A tyrosine sits in a loop near the N-terminus of the target, a PilZ domain-containing protein from Bacillaceae, flanked by charged and aromatic neighbours. A nanobody is placed against this loop and a nearby helix.

Target sequence: MGDRRYKRNEAFRYDFGKPLNCEYRQIKVVHDNIEIKSAPNAGEILNISPNGLQLSSEKGNRNLKNGEKVEFTFTLATEPFVMIGEVVWEKNEFHSTLYGVKFLTLGMEKAIVDDLKKFAKNQLKK

Starting nanobody: EVQLLESGGGLVQPGGSLRLSCAASGRTSSIQAMGWFRQAPGKGREFVATIMIILELTYYGDSVKGRFTISRDNSKNTAYLQMNSLRAEDTAVYYCAAAPSPGSGINRASFYDYWGQGTQVTVSS

The two are predicted to dock like this:
Amino acid sequence: MGDRRYKRNEAFRYDFGKPLNCEYRQIKVVHDNIEIKSAPNAGEILNISPNGLQLSSEKGNRNLKNGEKVEFTFTLATEPFVMIGEVVWEKNEFHSTLYGVKFLTLGMEKAIVDDLKKFAKNQLKK
Amino acid sequence: EVQLLESGGGLVQPGGSLRLSCAASGRTSSIQAMGWFRQAPGKGREFVATIMIILELTYYGDSVKGRFTISRDNSKNTAYLQMNSLRAEDTAVYYCAAAPSPGSGINRASFYDYWGQGTQVTVSS
Repeated sequence: MGDRRYKRNEAFRYDFGKPLNCEYRQIKVVHDNIEIKSAPNAGEILNISPNGLQLSSEKGNRNLKNGEKVEFTFTLATEPFVMIGEVVWEKNEFHSTLYGVKFLTLGMEKAIVDDLKKFAKNQLKK
Repeated sequence: EVQLLESGGGLVQPGGSLRLSCAASGRTSSIQAMGWFRQAPGKGREFVATIMIILELTYYGDSVKGRFTISRDNSKNTAYLQMNSLRAEDTAVYYCAAAPSPGSGINRASFYDYWGQGTQVTVSS
């Protein structure tokens, strides 16, 4: 276990209300050290924390599996983020499937929080 | 598992000031937003103010902006509402509310999971 001073109890998830659009790509390892990415799929982020996100994907998109690596591209307020995550749970809904995702990309926690502050200020008039 | 207890209500003359407190107990580490709503007789609950704790952002209802200030004491899990330049129309029961996450819906009562019992504020000559 590495030295992680940001741990622990990741404290919050920002609830977008109106979901945030994103693109995601499945990542498969087909040979040692070789990764293949799928074509982009459109998705929606329902909430985000410095450590993960909750994805909603329409029925009709290929289902993700628990443990699968996924690349997410999304923009909060200013610059796009490209984050690698791992699916940790799924839940089927009537029109969509929800996925819980933990980020594998490290060191982006502050950048996410800073851009969330900008996003929140823009969304909450006054 | 979160309990909220308001205090500081009372009777005050127009133009006066009052400070409300909301002490949180229980699983307070799960609280990420704290705010205030008020309800005058015969009316629905009106958003007053909220603070998003981690993001360190405050937001106010239009009717109180510039007169009320929300703040929080991190060491005591307590939110405060400083009410200045009070008017008769500020008369209401003031409720503290808390939510486990920040979000775009924080000005709506349905966003909040935990509620206090309320404290009466009466602004009268």

All structures and binding outcomes here are computed, not measured. Numbering runs sequentially along each chain rather than following an antibody scheme.

At the start, the binder's CDR3 runs along target residues Phe12 to Phe16, including that tyrosine, Tyr14. CDR1 touches target Phe12, while CDR2 meets both the loop and the helix bearing Lys121 and Leu124. Every swap is in the binder and is compared with the current lead, initially the starting nanobody.

## Design 1: position 102

Q: Is Pro102Ala an upgrade for binding?

A: Yes, a large predicted upgrade. In CDR3, Pro102 lies against target Phe12, Arg13 and Tyr14 and forms a backbone hydrogen bond with Asp15. Alanine keeps that bond and both aromatic contacts, and adds a backbone bond with Arg13. Proline has no backbone NH, so supplying one plausibly lets the two chains pair better. This becomes the current lead.

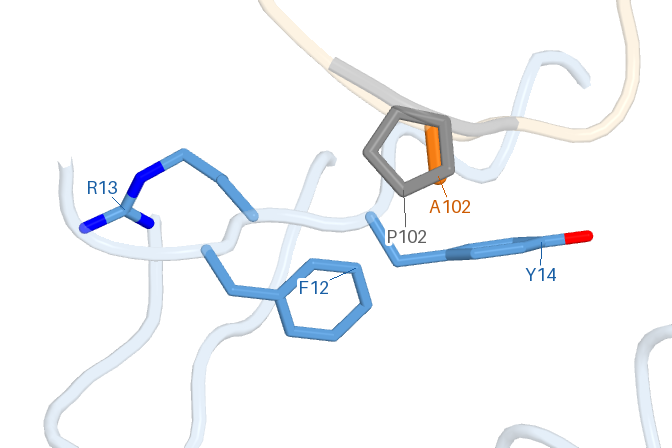
Pro102Ala beside target Phe12, Arg13 and Tyr14, with the old side chain gray, the new one orange and target residues blue. In every panel, a dashed line is a polar contact in that particular model; the text follows the consensus of the predictions, so the two can differ.

## Design 2: positions 103 and 104

Q: Does Gly103Val + Ser104Tyr affect binding?

A: It seems to: predicted binding weakens sharply. In the lead's CDR3, Gly103 grazes target Tyr14 and Asp15, while Ser104 hydrogen-bonds to both. The variant cannot be placed reliably, so crowding by the larger side chains is only a guess.

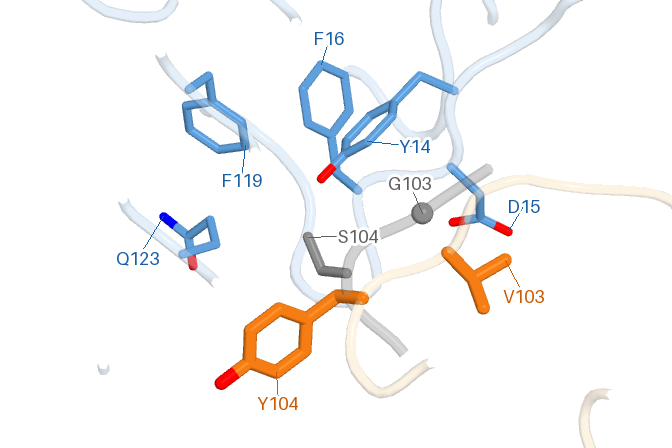
Gly103Val + Ser104Tyr near target Tyr14, Asp15 and Phe16.

## Design 3: positions 55 and 101

Q: What is the expected outcome of Leu55Tyr + Ser101Trp?

A: Binding is likely impaired. In CDR2, Leu55 bridges target Phe12 and Tyr14 to the helix at Leu116 and Lys117. Tyrosine gives up Tyr14 and hydrogen-bonds to the backbone of target Val113. In CDR3, Trp101 leans on target Arg13, Asp15 and Asn47, where serine made little contact. The added contacts do not explain the decline.

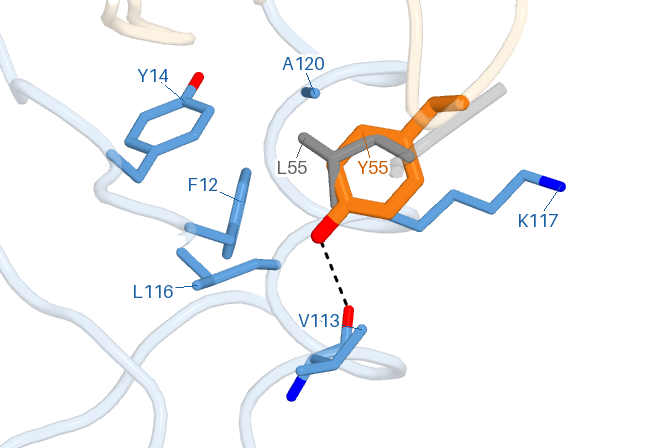
Leu55Tyr among target Phe12, Tyr14, Val113, Leu116 and Lys117.

## Design 4: positions 104 and 107

Q: Does Ser104Asn + Asn107Arg weaken binding?

A: No, it is predicted to strengthen it. Asn104 keeps serine's hydrogen bonds, adds one to the backbone of target Phe16, and nestles against Tyr14, Phe16 and Gln123. Further along CDR3, Arg107 reaches the backbone of target Leu124 and Lys126, where asparagine had no lasting partner. Its positive charge may suit the carbonyls at the helix end. Either swap could drive the gain, and both enter the current lead.

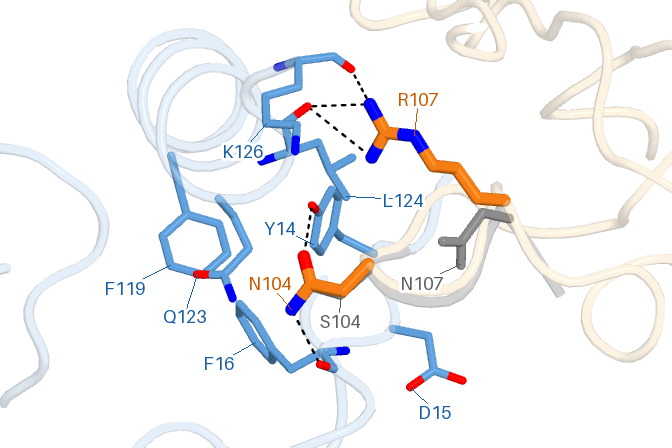
Ser104Asn + Asn107Arg with target Tyr14, Phe16, Gln123, Leu124 and Lys126.

## Design 5: positions 103 and 104

Q: If the current lead acquires Gly103Phe + Asn104Ile, which way would binding move?

A: Steeply downward, most likely, and the model finds no dependable arrangement. Phenylalanine adds bulk where glycine skims the target loop, and isoleucine cannot make asparagine's side-chain hydrogen bonds. Either could be responsible.

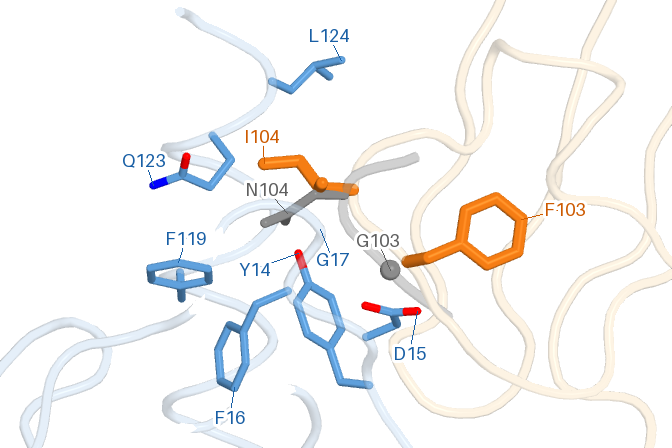
Gly103Phe + Asn104Ile near target Tyr14, Asp15, Phe16 and Gln123.

## Design 6: position 102

Q: Should we worry about Ala102Tyr?

A: Yes, binding is predicted to worsen greatly, with no trustworthy docking. Ala102 sits against target Tyr14 while its backbone pairs with Arg13 and Asp15. A tyrosine ring probably cannot fit without separating the chains.

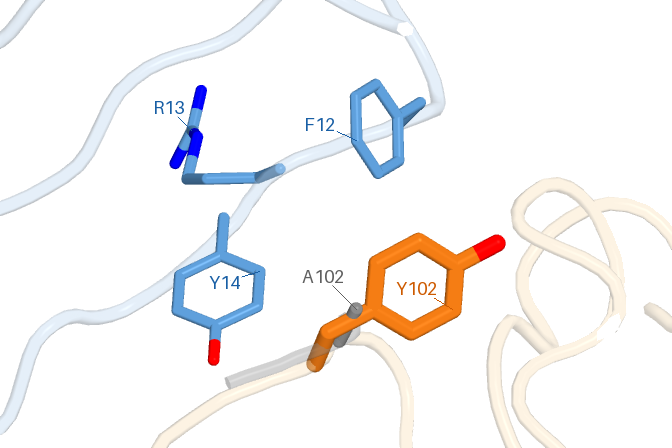
Ala102Tyr beside target Phe12, Arg13 and Tyr14.

## Design 7: position 103

Q: Is Gly103Asp an upgrade on the current lead?

A: No, it is a large predicted downgrade, and the binder's placement becomes uncertain. This lone swap shows that position 103 matters despite glycine's faint contacts. Aspartate might be repelled by target Asp15, but the other replacements carry no charge, so a need for glycine's small size or flexibility is the broader inference.

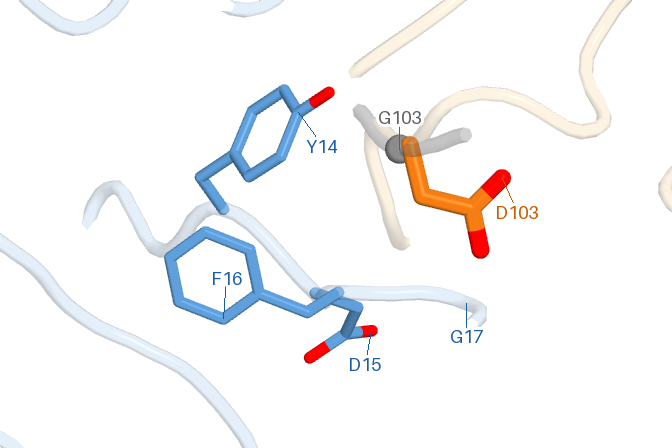
Gly103Asp near target Tyr14, Asp15 and Phe16.

## Design 8: positions 102 and 107

Q: Does Ala102Asn + Arg107Ser affect binding?

A: It seems to: modelled binding falls a long way. Asn102 preserves the backbone pairing and adds a hydrogen bond to target Arg13. However, the short Ser107 loses arginine's bonds to target Leu124 and Lys126, and binder Leu55 loses one to target Lys117. Looser contact with the helix may contribute, as may a polar group beside the target's aromatic rings.

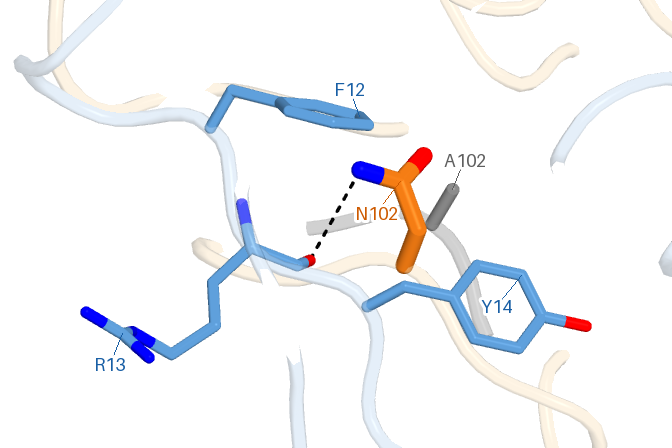
Ala102Asn beside target Phe12, Arg13 and Tyr14.

## Design 9: positions 29 and 100

Q: What is the expected outcome of Ser29Phe + Pro100Lys?

A: Binding is likely improved. Both old residues only brush target Ala11. In CDR1, Phe29 now rests on target Lys7, whose long hydrocarbon stem suits a ring, while Lys100 in CDR3 has no consistent partner. Binder Thr28, Ile31 and Gln32 gain hydrogen bonds to target Arg8, suggesting that CDR1 settles into place. The swaps' separate effects are unknown, and both join the current lead.

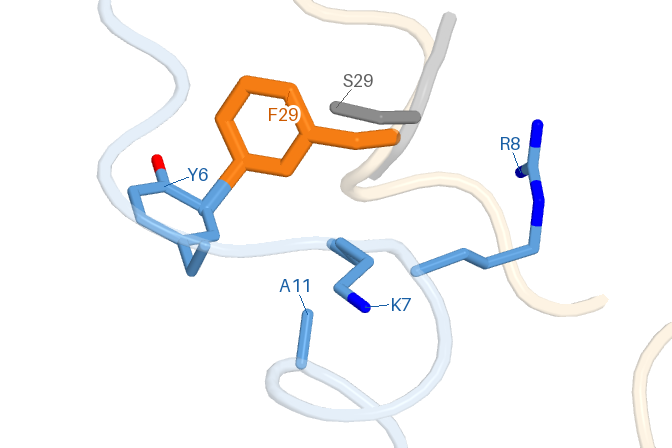
Ser29Phe near target Tyr6, Lys7, Arg8 and Ala11.

## Design 10: positions 55 and 107

Q: Does Leu55Phe + Arg107Lys weaken binding?

A: Yes, severely in the prediction. Phe55 keeps leucine's contacts and adds target Val113 and Ala120. Lys107 retains the charge but loses arginine's bond to target Leu124, hinting that the guanidinium group matters. Binder Thr28, Gln32 and Ile53 also let go of target Arg8, perhaps because the larger ring shifts the binder.

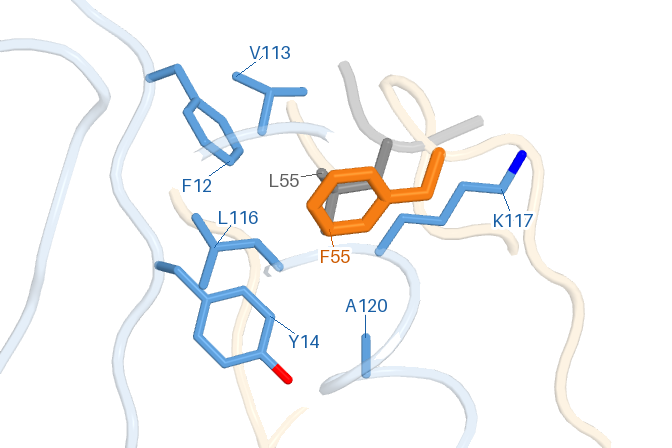
Leu55Phe among target Phe12, Tyr14, Val113, Lys117 and Ala120.

## Design 11: positions 102 and 104

Q: With Ala102Asn + Asn104Ile, which way would binding move?

A: Far downward, most likely, with no credible complex to inspect. The swaps put a polar group beside target Phe12 and remove one that hydrogen-bonds to Tyr14, plausibly mismatching both spots.

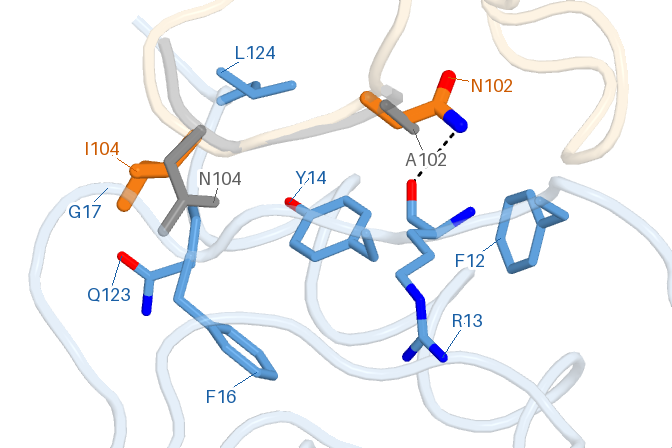
Ala102Asn + Asn104Ile near target Phe12, Tyr14, Phe16 and Gln123.

## Design 12: positions 31 and 101

Q: Should we worry about Ile31Leu + Ser101Leu?

A: Yes, binding is predicted to worsen. Leu31 keeps CDR1's backbone bond to target Arg8. Leu101 presses on target Arg13 and Asp15, which serine hardly meets. As with tryptophan, a greasy side chain may suit this charged pair poorly, though neither is tested alone.

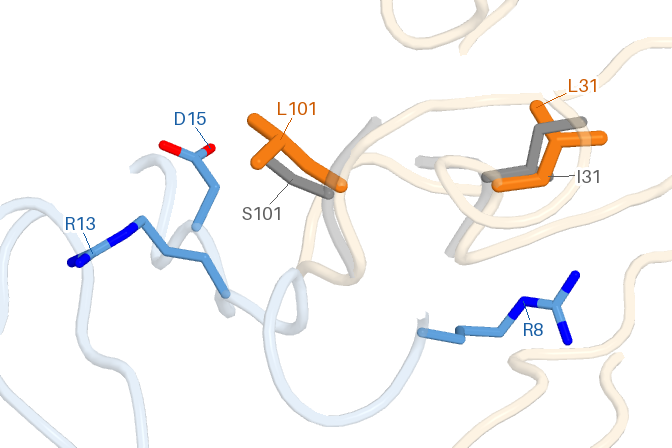
Ile31Leu + Ser101Leu with target Arg8, Arg13 and Asp15.

## Design 13: positions 103 and 104

Q: Is Gly103Ala + Asn104Asp an upgrade?

A: No, it is a major predicted downgrade. Ala103 comes up against target Asp15. Asp104 keeps the bond to target Tyr14 but trades the Phe16 backbone for that of Gly17. Even a methyl at 103 may be too much, or the new negative charge may be unwelcome near Asp15.

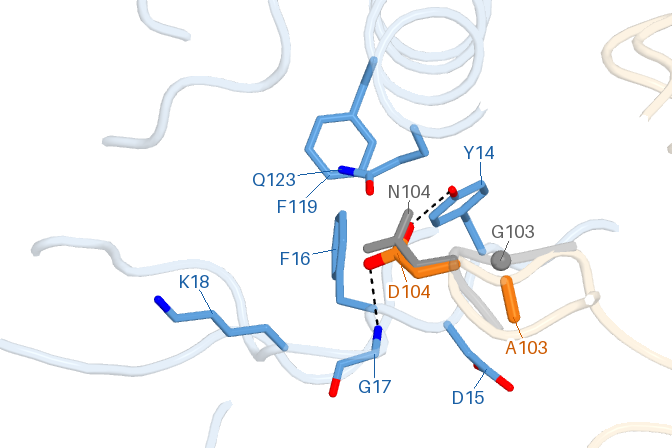
Gly103Ala + Asn104Asp with target Tyr14, Asp15, Phe16 and Gly17.

## Design 14: positions 28 and 102

Q: Does Thr28Val + Ala102Asp affect binding?

A: It seems to: predicted binding weakens. Asp102 retains alanine's contacts, though it brings a charge beside the target's aromatic rings. Val28 loses threonine's backbone bond to target Arg8, and binder Ile31, Gln32 and Ile53 release that arginine too, which may explain the decline.

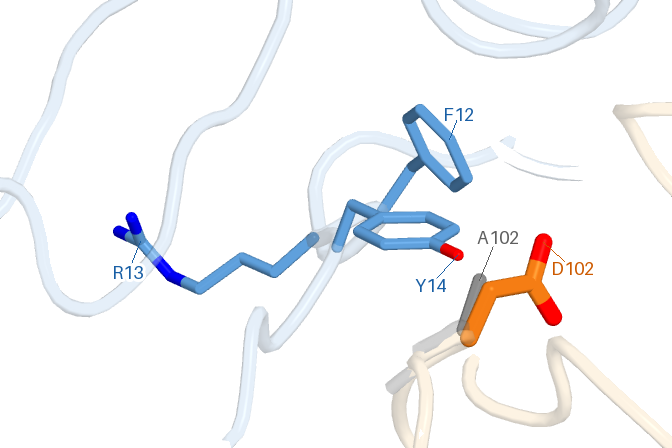
Ala102Asp beside target Phe12, Arg13 and Tyr14.

## Design 15: positions 28 and 107

Q: What is the expected outcome of Thr28Ala + Arg107Ser?

A: Binding is likely impaired. Ala28 drops the bond to target Arg8, and Ser107 drops the one to target Leu124. Since valine also loses the backbone bond at 28, threonine's hydroxyl may help shape CDR1.

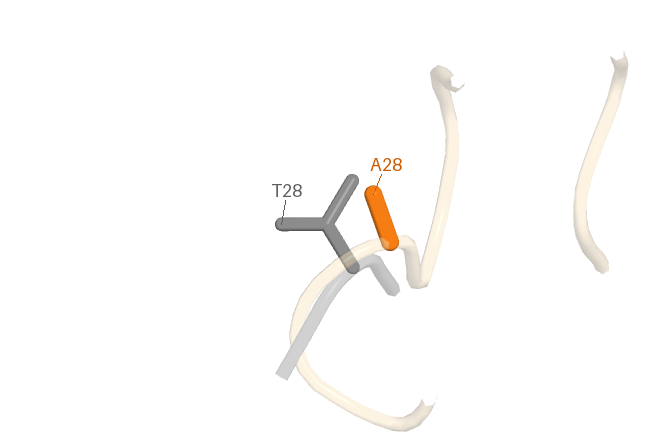
Thr28Ala, with no target residue close enough to be drawn.

## Design 16: positions 101 and 103

Q: Does Ser101Thr + Gly103Asp weaken binding?

A: Yes, predicted binding drops sharply and no reliable placement emerges. Gly103Asp already has this effect alone, so we learn only that threonine beside target Arg13 and Asp15 does not rescue it.

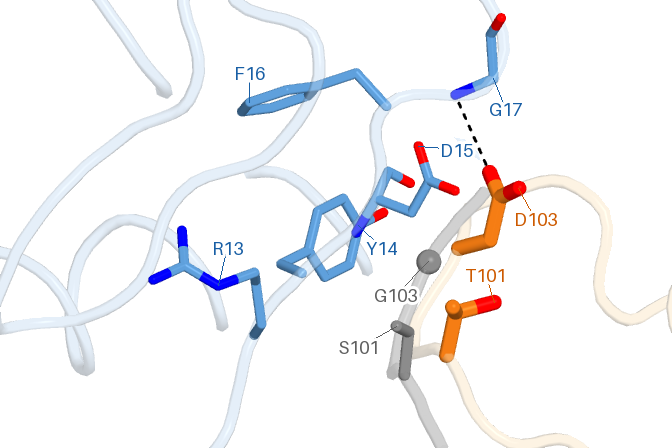
Ser101Thr + Gly103Asp near target Arg13, Tyr14 and Asp15.

## Design 17: positions 102 and 106

Q: With Ala102Gly + Ile106Val, which way would binding move?

A: Strongly downward, most likely. Gly102 keeps the backbone pairing but loses contact with target Phe12 and Tyr14. Val106 in CDR3 still touches target Leu124, while CDR1's bonds to target Arg8 disappear. Alanine's methyl may provide both packing and stiffness, although the shorter valine could share the blame.

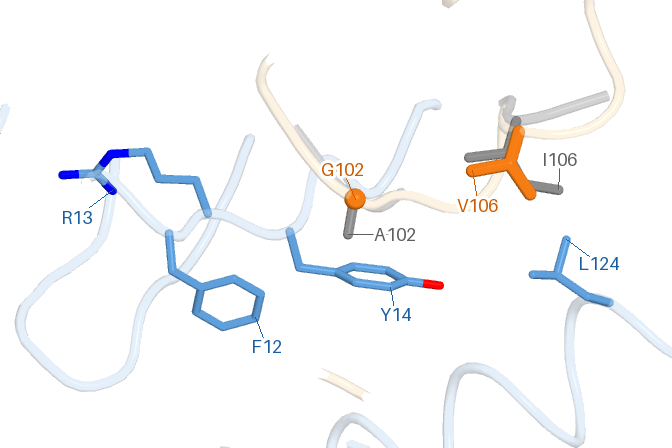
Ala102Gly + Ile106Val with target Phe12, Tyr14 and Leu124.

## The final design

Design 9 is the best overall, carrying Ser29Phe + Pro100Lys + Pro102Ala + Ser104Asn + Asn107Arg. It is predicted to bind far better than the start, with a confidently modelled interface.

Final nanobody: EVQLLESGGGLVQPGGSLRLSCAASGRTFSIQAMGWFRQAPGKGREFVATIMIILELTYYGDSVKGRFTISRDNSKNTAYLQMNSLRAEDTAVYYCAAAKSAGNGIRRASFYDYWGQGTQVTVSS

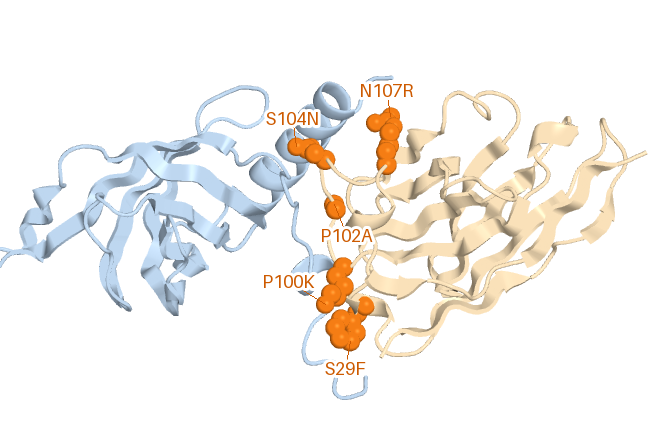
The final complex, with the target pale blue, the binder pale orange and side chains that differ from the start as orange spheres.

## What this target wants

The predictions favor a CDR3 that pairs its backbone with target Arg13 and Asp15. The clearest preferences are alanine at 102, small but still reaching target Phe12 and Tyr14, and glycine at 103.

Other preferences rest on paired swaps. They point to neutral, polar Asn104 against target Tyr14 and Phe16, Arg107 at the helix end, and Leu55 between loop and helix. In CDR1, they favor Phe29 on target Lys7 and Thr28 helping to hold Arg8.

The predictions argue against proline or a bulky ring at 102, side chains at 103, aromatics at 55, large hydrophobics at 101 and replacing Arg107. Extra contacts alone are a poor guide to predicted binding at this site.